Student: The target is the bacterial toxin HigB-2: MTREFIGLPEFLNRWYKAGLNDNDLCELELYLCKYPEKGVLIKGTDGLRKIRWKRESKGKSGGMRVLYVDFLYFEKIYLISVYTKSDKANISNREKKDIKKLIELLKNELERKRIK

The starting binder is a nanobody, numbered sequentially along its chain: QVQLVESGGGLVQTGGSLRLSCAASGRTSNLKLIGWFRQAPGKEREFVSSIVYSDGDTFYANSVKGRFTISRDNAKNTVYLQMNSLKAEDTAVYYCAAIQRPKDTYGVYRRKVYWGQGTQVTVSS

In silico complex, binder last:
């Protein structure tokens, strides 16, 4: 089983600002490659998933909320954003609409490259 | 693409030892990390140990520190997990996994993740 992970700039910036490092990110990628469907689908977004994640190699830490999209057919996972519960409880309806548009653009670009 | 093959699993008594091997083959350039994970029946996969290829740094889950040692053969694309003082709680299917950074990154974060098919470790009392 394999996946290619593409990290968006917002995800990467928030990840490191939260004090997580590259090895923490490797652990997340390994987990999501095994369990790409574990995240809860966020309605109104056409594929955005949210998962609560804790790093195993350094013990328990405060919970992170990871937003990602799994394009199963293309074997790709896009890491969209990450936040803590103290940052926000849920993403807003405006954010959901913006992320839906982003997901549509990513899907269209993947389909265009496959055809060409 | 990279293929990972685990070996060395088996049945062992509590307090015993096993050495697992993870052999990487195929297009193995730019491997960043190889790690071990395990999954007991009905449970989620959990991290066991990893080694970073660039500097050899190693990491361990708290539950295995002091008992398990990860190492690699510098001449081969093979990573080992030496498991000592085995306990019943160590019974699981052990998977190796690898992370690779493709050379053709154009300022975009990209990583490929590969999994092996697993090897069974059973610790009996």
């Amino acid at each position: 089983m394999t996946r290619e992970f593409i990290g968006l700039p917002e995800f990467l910036n928030r990840w490191y600002k939260a004090g997580l490092n590259d090895n923490d990110l490797c652990e997340l990628e390994l987990y999501l490659c095994k369990y790409p469907e574990k995240g809860v689908l966020i309605k109104g977004t056409d594929g955005l998933r949210k998962i609560r994640w804790k790093r195993e190699s350094k013990g328990k830490s405060g919970g992170m909320r990871v937003l990602y999209v799994d394009f199963l057919y293309f074997e790709k996972i896009y890491l969209i954003s990450v936040y803590t519960k103290s940052d926000k409880a849920n993403i807003s309806n405006r954010e959901k609409k913006d992320i839906k548009k982003l997901i549509e653009l990513l899907k269209n670009e993947l389909e265009r490259k496959r055809i060409k | 693409q990279v293929q990972l093959v685990e070996s060395g699993g088996g049945l062992v008594q509590t307090g015993g030892s096993l050495r697992l091997s993870c052999a990487a083959s195929g297009r193995t350039s730019n491997l960043k990390l190889i790690g071990w994970f395990r999954q007991a029946p009905g449970k989620e996969r959990e991290f066991v140990s990893s080694i970073v290829y660039s500097d050899g740094d190693t990491f361990y889950a708290n539950s295995v520190k002091g008992r398990f040692t990860i190492s690699r053969d510098n001449a081969k694309n093979t990573v080992y997990l030496q498991m000592n003082s085995l306990k019943a709680e160590d019974t699981a299917v052990y998977y190796c996994a690898a992370i690779q950074r493709p050379k053709d990154t154009y300022g975009v974060y990209r990583r490929k993740v590969y999994w092996g098919q697993g090897t069974q470790v059973t610790v009996s009392s």

Where do they meet?

Tutor: The site spans the target's N-terminal strand, M1 to G7, and a helical face carrying acidic D22 and E29 beside C26, L30 and C33. The binder's CDR3 pairs with that strand through its backbone, while CDR1, CDR2 and framework residues also touch the helix. The structures and binding outcomes here are all predictions, with no measured affinities behind them.

Student: With R111L, does the binder become less sticky toward the target?

Tutor: Yes, it is predicted to be far less sticky. R111 in CDR3 pairs its backbone with target F5 and forms salt bridges with D22 and E29. With leucine, no reliable pose emerges. A greasy side chain probably suits this acidic spot poorly. The starting design remains the running best.

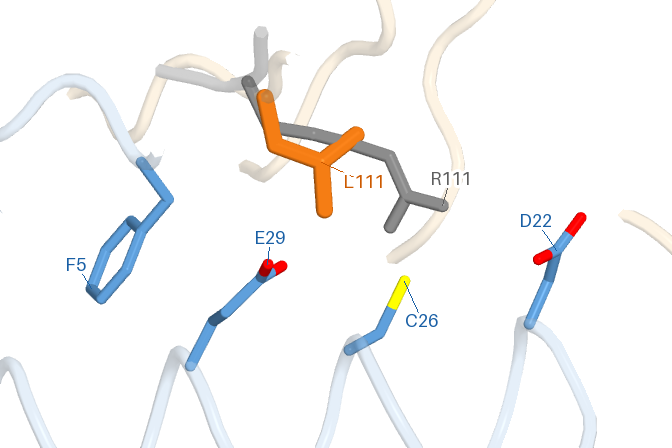
R111L beside target F5, D22, C26 and E29, with the old side chain gray, the new one orange and target residues blue. Dashes in these pictures mark polar contacts in a single prediction; only those that persist from model to model count as bonds in the text.

Student: What happens to binding with V52Y+V108I?

Tutor: Predicted binding improves. In CDR2, V52 only grazes target N23, whereas tyrosine packs against it and forms a hydrogen bond, while binder F59 loses its contact there. Position 108 in CDR3 just brushes target I6 either way. The tyrosine is the more visible change, but neither mutation can be credited alone. Both carry forward.

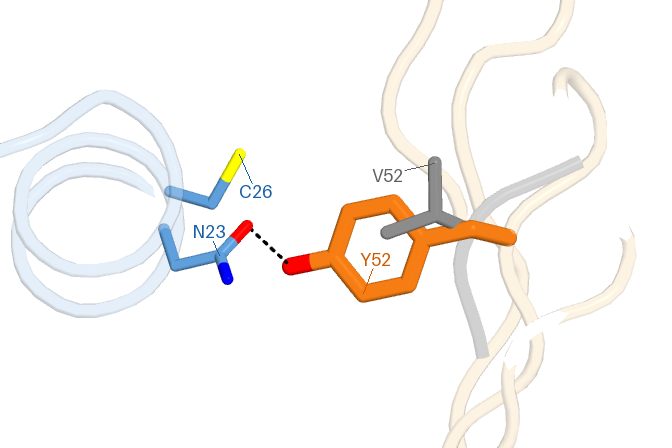
V52Y with target N23 and C26.

Student: Is it correct that V113A outperforms the running best?

Tutor: Correct, it does in the predictions, and it is kept. This CDR3 valine packs against target F5, E29, L30 and C33. Alanine retains F5 and C33, plus the backbone bonds to T2 and R3, and binder A97 now reaches target L30. The smaller side chain may let the surfaces settle closer.

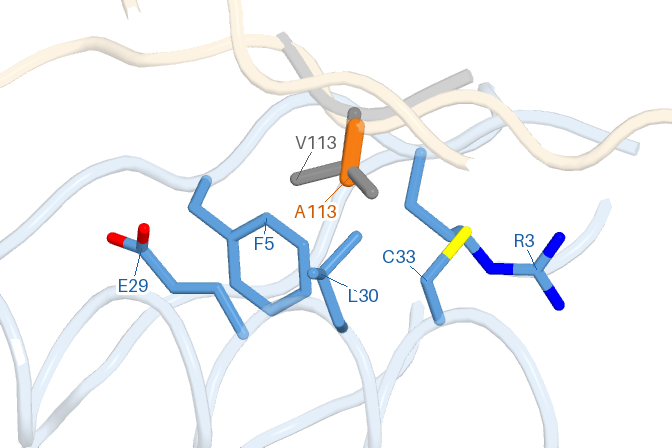
V113A among target R3, F5, E29, L30 and C33.

Student: Verdict on A97E+R111K?

Tutor: Strongly detrimental in the model, so both are dropped. No trustworthy pose remains. Glutamate puts a charge where binder A97 meets hydrophobic target L30, and lysine may not reproduce arginine's bridges to target D22 and E29. Either could be responsible.

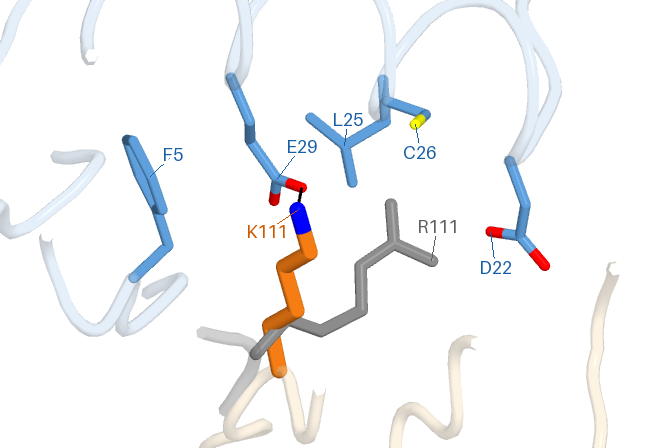
R111K near target F5, D22, L25, C26 and E29.

Student: Does A97T make the binder less sticky?

Tutor: No, it is predicted to be about equally sticky. Threonine rests against target L30 as alanine does, so this position at the base of CDR3 seems to tolerate a little extra bulk. The running best keeps alanine.

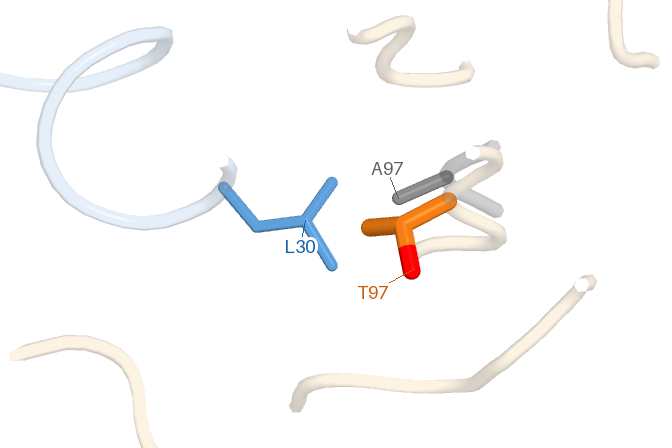
A97T beside target L30.

Student: What happens to binding when the binder carries R111S?

Tutor: It is expected to improve, and serine is adopted. Position 111 gives up its salt bridges but keeps the backbone bond to target F5 and hydrogen-bonds to E29. Meanwhile binder R101 takes over the bridges to target D22 and E29. A small polar residue plausibly leaves room for that arginine and satisfies E29, which leucine could not do.

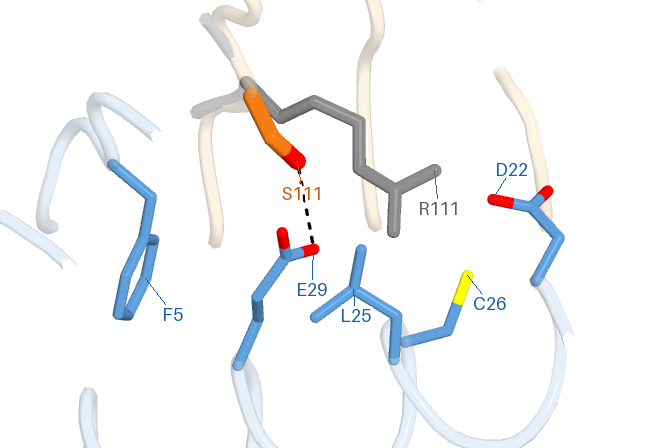
R111S near target F5, D22, L25, C26 and E29.

Student: Is it correct to say that Y52R beats the running best?

Tutor: Correct, by prediction, and it becomes the new running best. Tyrosine's hydrogen bond and packing with target N23 disappear, and arginine has no lasting contact, so the contacts don't explain the gain. Longer-range attraction to the acidic helix is one possibility.

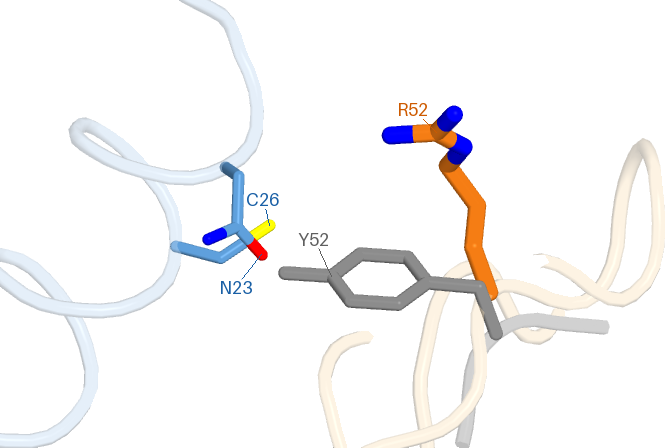
Y52R with target N23 and C26.

Student: Verdict on R110Y?

Tutor: Detrimental, according to the prediction. R110 in CDR3 forms a salt bridge with target E4 and packs on I6, although it lies near positive K76 and K113. Tyrosine only skims E4, F5 and I6. Losing the bridge and packing together apparently outweighs any relief from repulsion, so arginine stays.

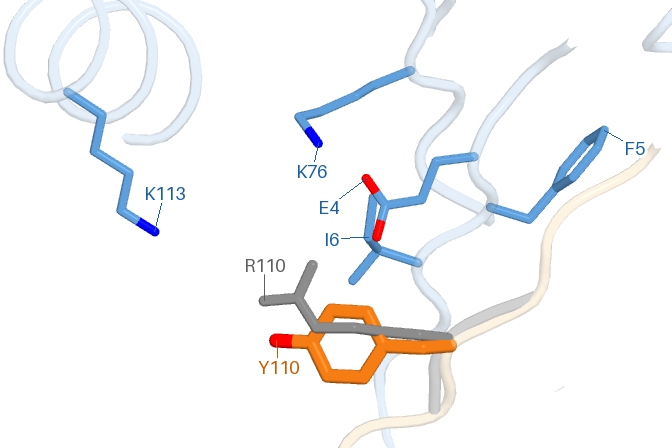
R110Y with target E4, F5, I6, K76 and K113.

Student: With I34V+R52Y, does the binder become less sticky?

Tutor: Yes, less sticky in the model, and neither is kept. Position 34 in CDR1 makes no steady target contact with either residue. Tyrosine at 52 packs against target N23 again, yet the design fares worse. That agrees with the earlier preference for arginine, though I34V may contribute.

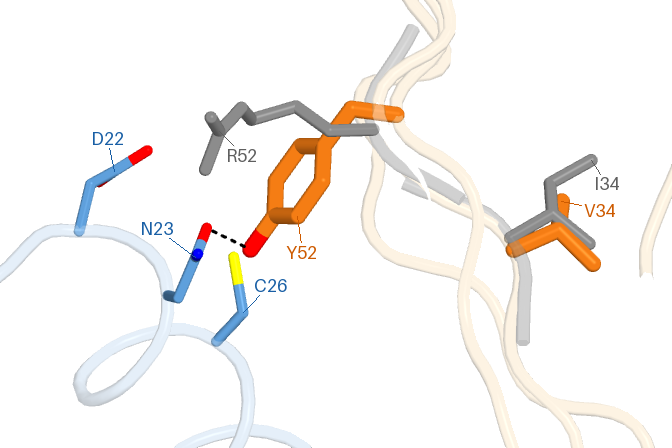
R52Y+I34V with target D22, N23 and C26.

Student: What does Y109R do to binding?

Tutor: Predicted binding stays about level. Y109 in CDR3 packs against target G7, L12 and L25 and hydrogen-bonds to E29. Arginine keeps the backbone bond to G7 and the L12 contact, trading the rest for a hydrogen bond to target Y16 and a salt bridge with D22. Binder I108 gains packing on target P9, while binder R110 loses its bridge to E4. The changes seem to cancel, and tyrosine stays.

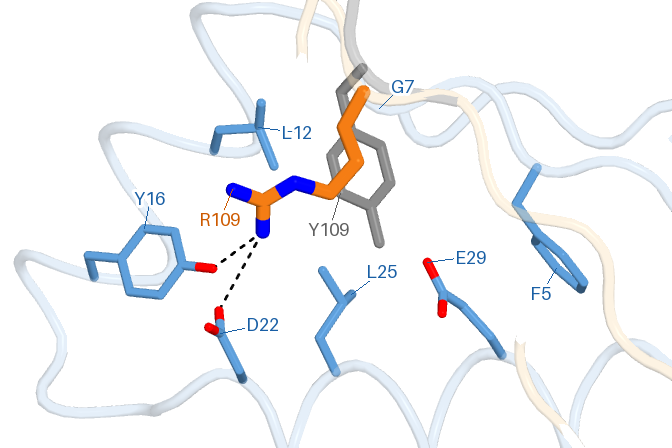
Y109R among target F5, G7, L12, Y16, D22, L25 and E29.

Student: Is it correct that A97Y+R101N outperforms the running best?

Tutor: Incorrect; it is predicted to do far worse, with no dependable pose. Tyrosine may be too bulky where binder A97 meets target L30, and asparagine lacks the charge and reach that let R101 bridge target D22 and E29. Their effects can't be separated, and both are discarded.

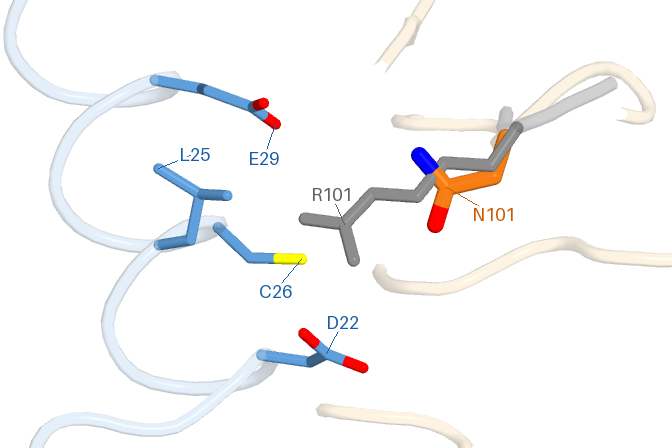
R101N near target D22, L25, C26 and E29.

Student: Verdict on K32R?

Tutor: Neutral in the predictions. Either residue at this CDR1 position forms a salt bridge with target D22, suggesting that the charge matters more than the shape carrying it. Lysine remains.

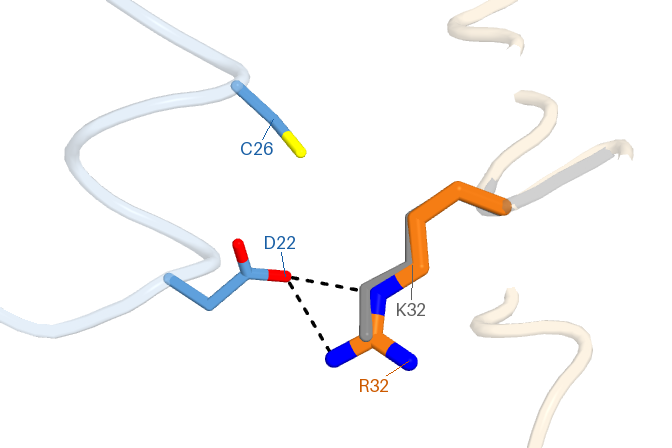
K32R with target D22 and C26.

Student: Does A98Y+Y114R make the binder less sticky?

Tutor: Yes, the model has it far less sticky, so neither is retained. Both lie in CDR3. Position 98 hardly touches target L30 before or after, while 114 exchanges packing on target T2 for a hydrogen bond. Losing the aromatic ring may hurt, or the added bulk at 98 may disturb the loop.

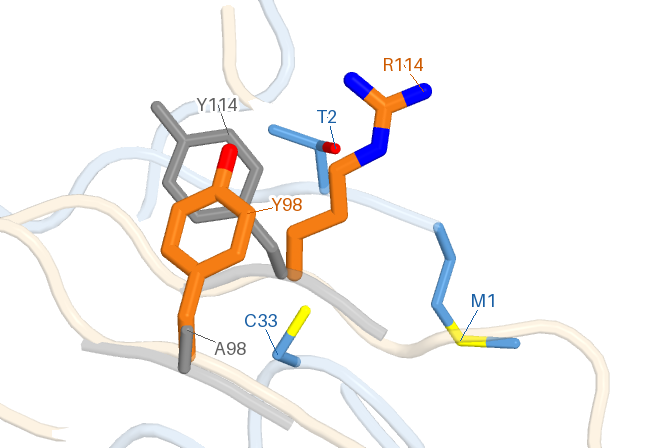
Y114R+A98Y with target M1, T2 and C33.

Student: What happens to binding with P102L?

Tutor: It is predicted to stay about level, so proline stays. This CDR3 proline has no steady target contact, whereas leucine packs on target E4. Binder I99 and Y109 gain packing on target E29, and binder K112 on T2. However, binder R101 loses its bridges to D22 and E29, and R110 its packing on I6. The loop seems to swap one workable arrangement for another.

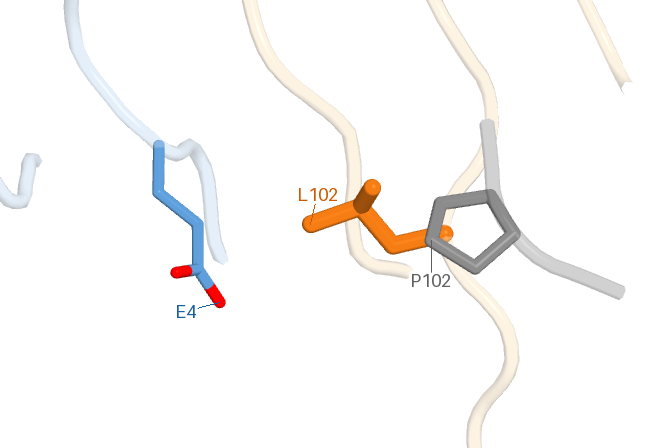
P102L beside target E4.

Student: Is it correct to say that L31I outperforms the running best?

Tutor: Incorrect; predicted performance is on par. Neither side chain at this CDR1 position engages the target consistently, so the swap probably has little to act on. Leucine is retained.

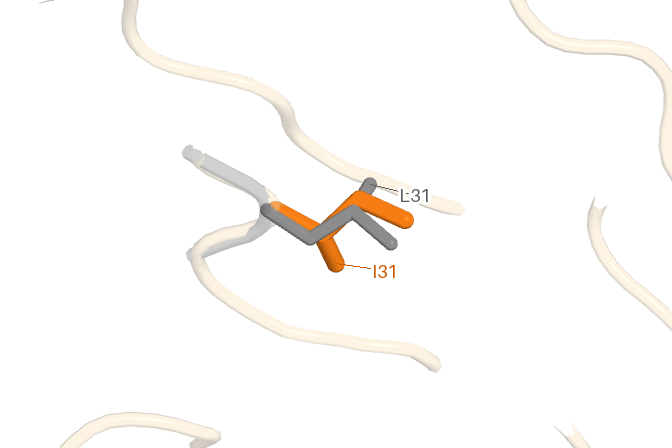
L31I, with no target residue close enough to be drawn.

Student: Verdict on D57E?

Tutor: Neutral, as modelled. This CDR2 mutation lengthens the side chain and keeps its charge, but neither form holds a target contact. The running best is unchanged.

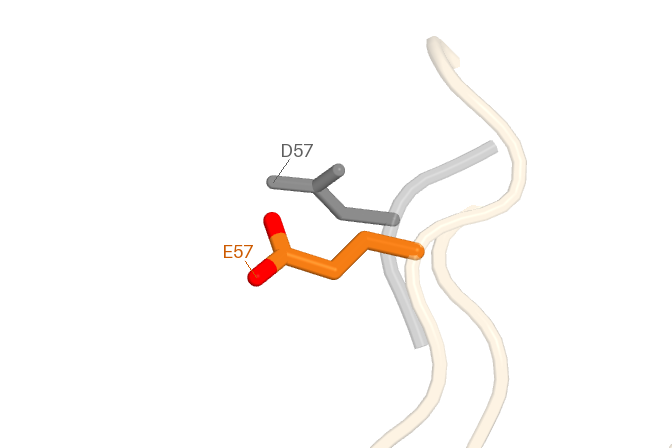
D57E, with no target residue near enough to show.

Student: With Y114D, does the binder become less sticky?

Tutor: Yes, far less sticky by prediction, and tyrosine stays. Aspartate replaces packing on target T2 with a hydrogen bond, just as arginine did. This time the mutation is alone, so the loss traces to position 114. With both charges appearing in poor variants, the ring itself probably matters, for packing or for supporting CDR3.

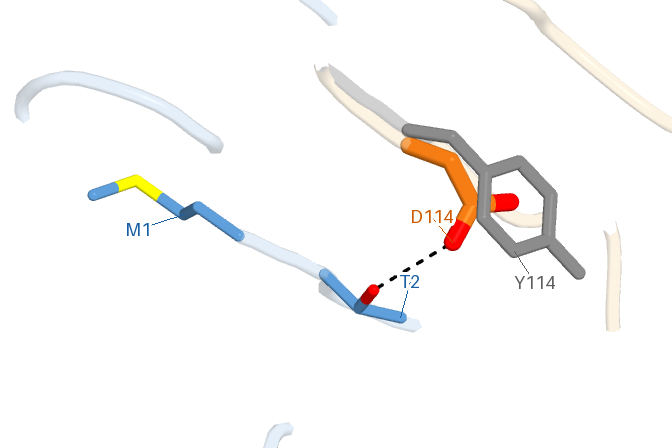
Y114D with target M1 and T2.

Student: Which design is best overall?

Tutor: The one carrying V52R+V108I+R111S+V113A. It is predicted to bind far better than the start, with a confidently modelled interface.

Its sequence is: QVQLVESGGGLVQTGGSLRLSCAASGRTSNLKLIGWFRQAPGKEREFVSSIRYSDGDTFYANSVKGRFTISRDNAKNTVYLQMNSLKAEDTAVYYCAAIQRPKDTYGIYRSKAYWGQGTQVTVSS

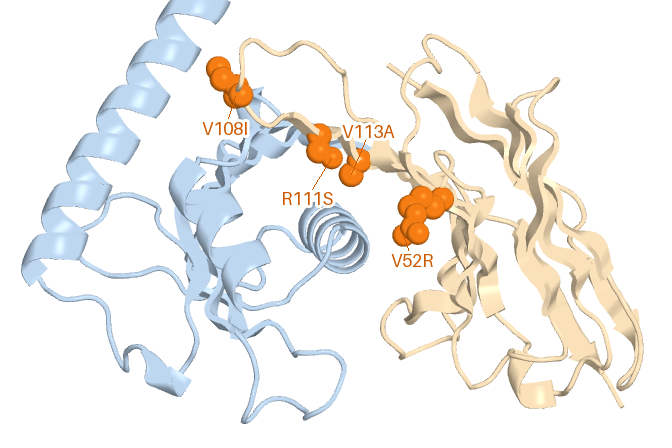
The final complex, with the target pale blue, the binder pale orange and side chains that differ from the start as orange spheres.

Student: So what does this target want from a binder?

Tutor: The predictions favor a CDR3 whose backbone pairs with the target's N-terminal strand through binder positions 109, 111 and 113, continuing into framework W115. Along that stretch they prefer arginine at 110 beside target E4 and I6, small polar serine at 111, alanine at 113 and tyrosine at 114. Position 109 accepts tyrosine or arginine.

On the helix, the favored design meets target D22 and E29 with positive charge, from lysine or arginine at binder 32 and from R101, though R101's bridges can be traded for other contacts. Binder L33, F37, I99, W115 and a small residue at 97 cover the patch around target C26, L30 and C33. Arginine is preferred at 52 despite lacking a steady contact.

The predictions argue against leucine at 111, tyrosine at 110 and trading the ring at 114 for a charge. Charge or large bulk at 97, bulk at 98 and removing R101 are also suspect, though each appears only alongside another mutation.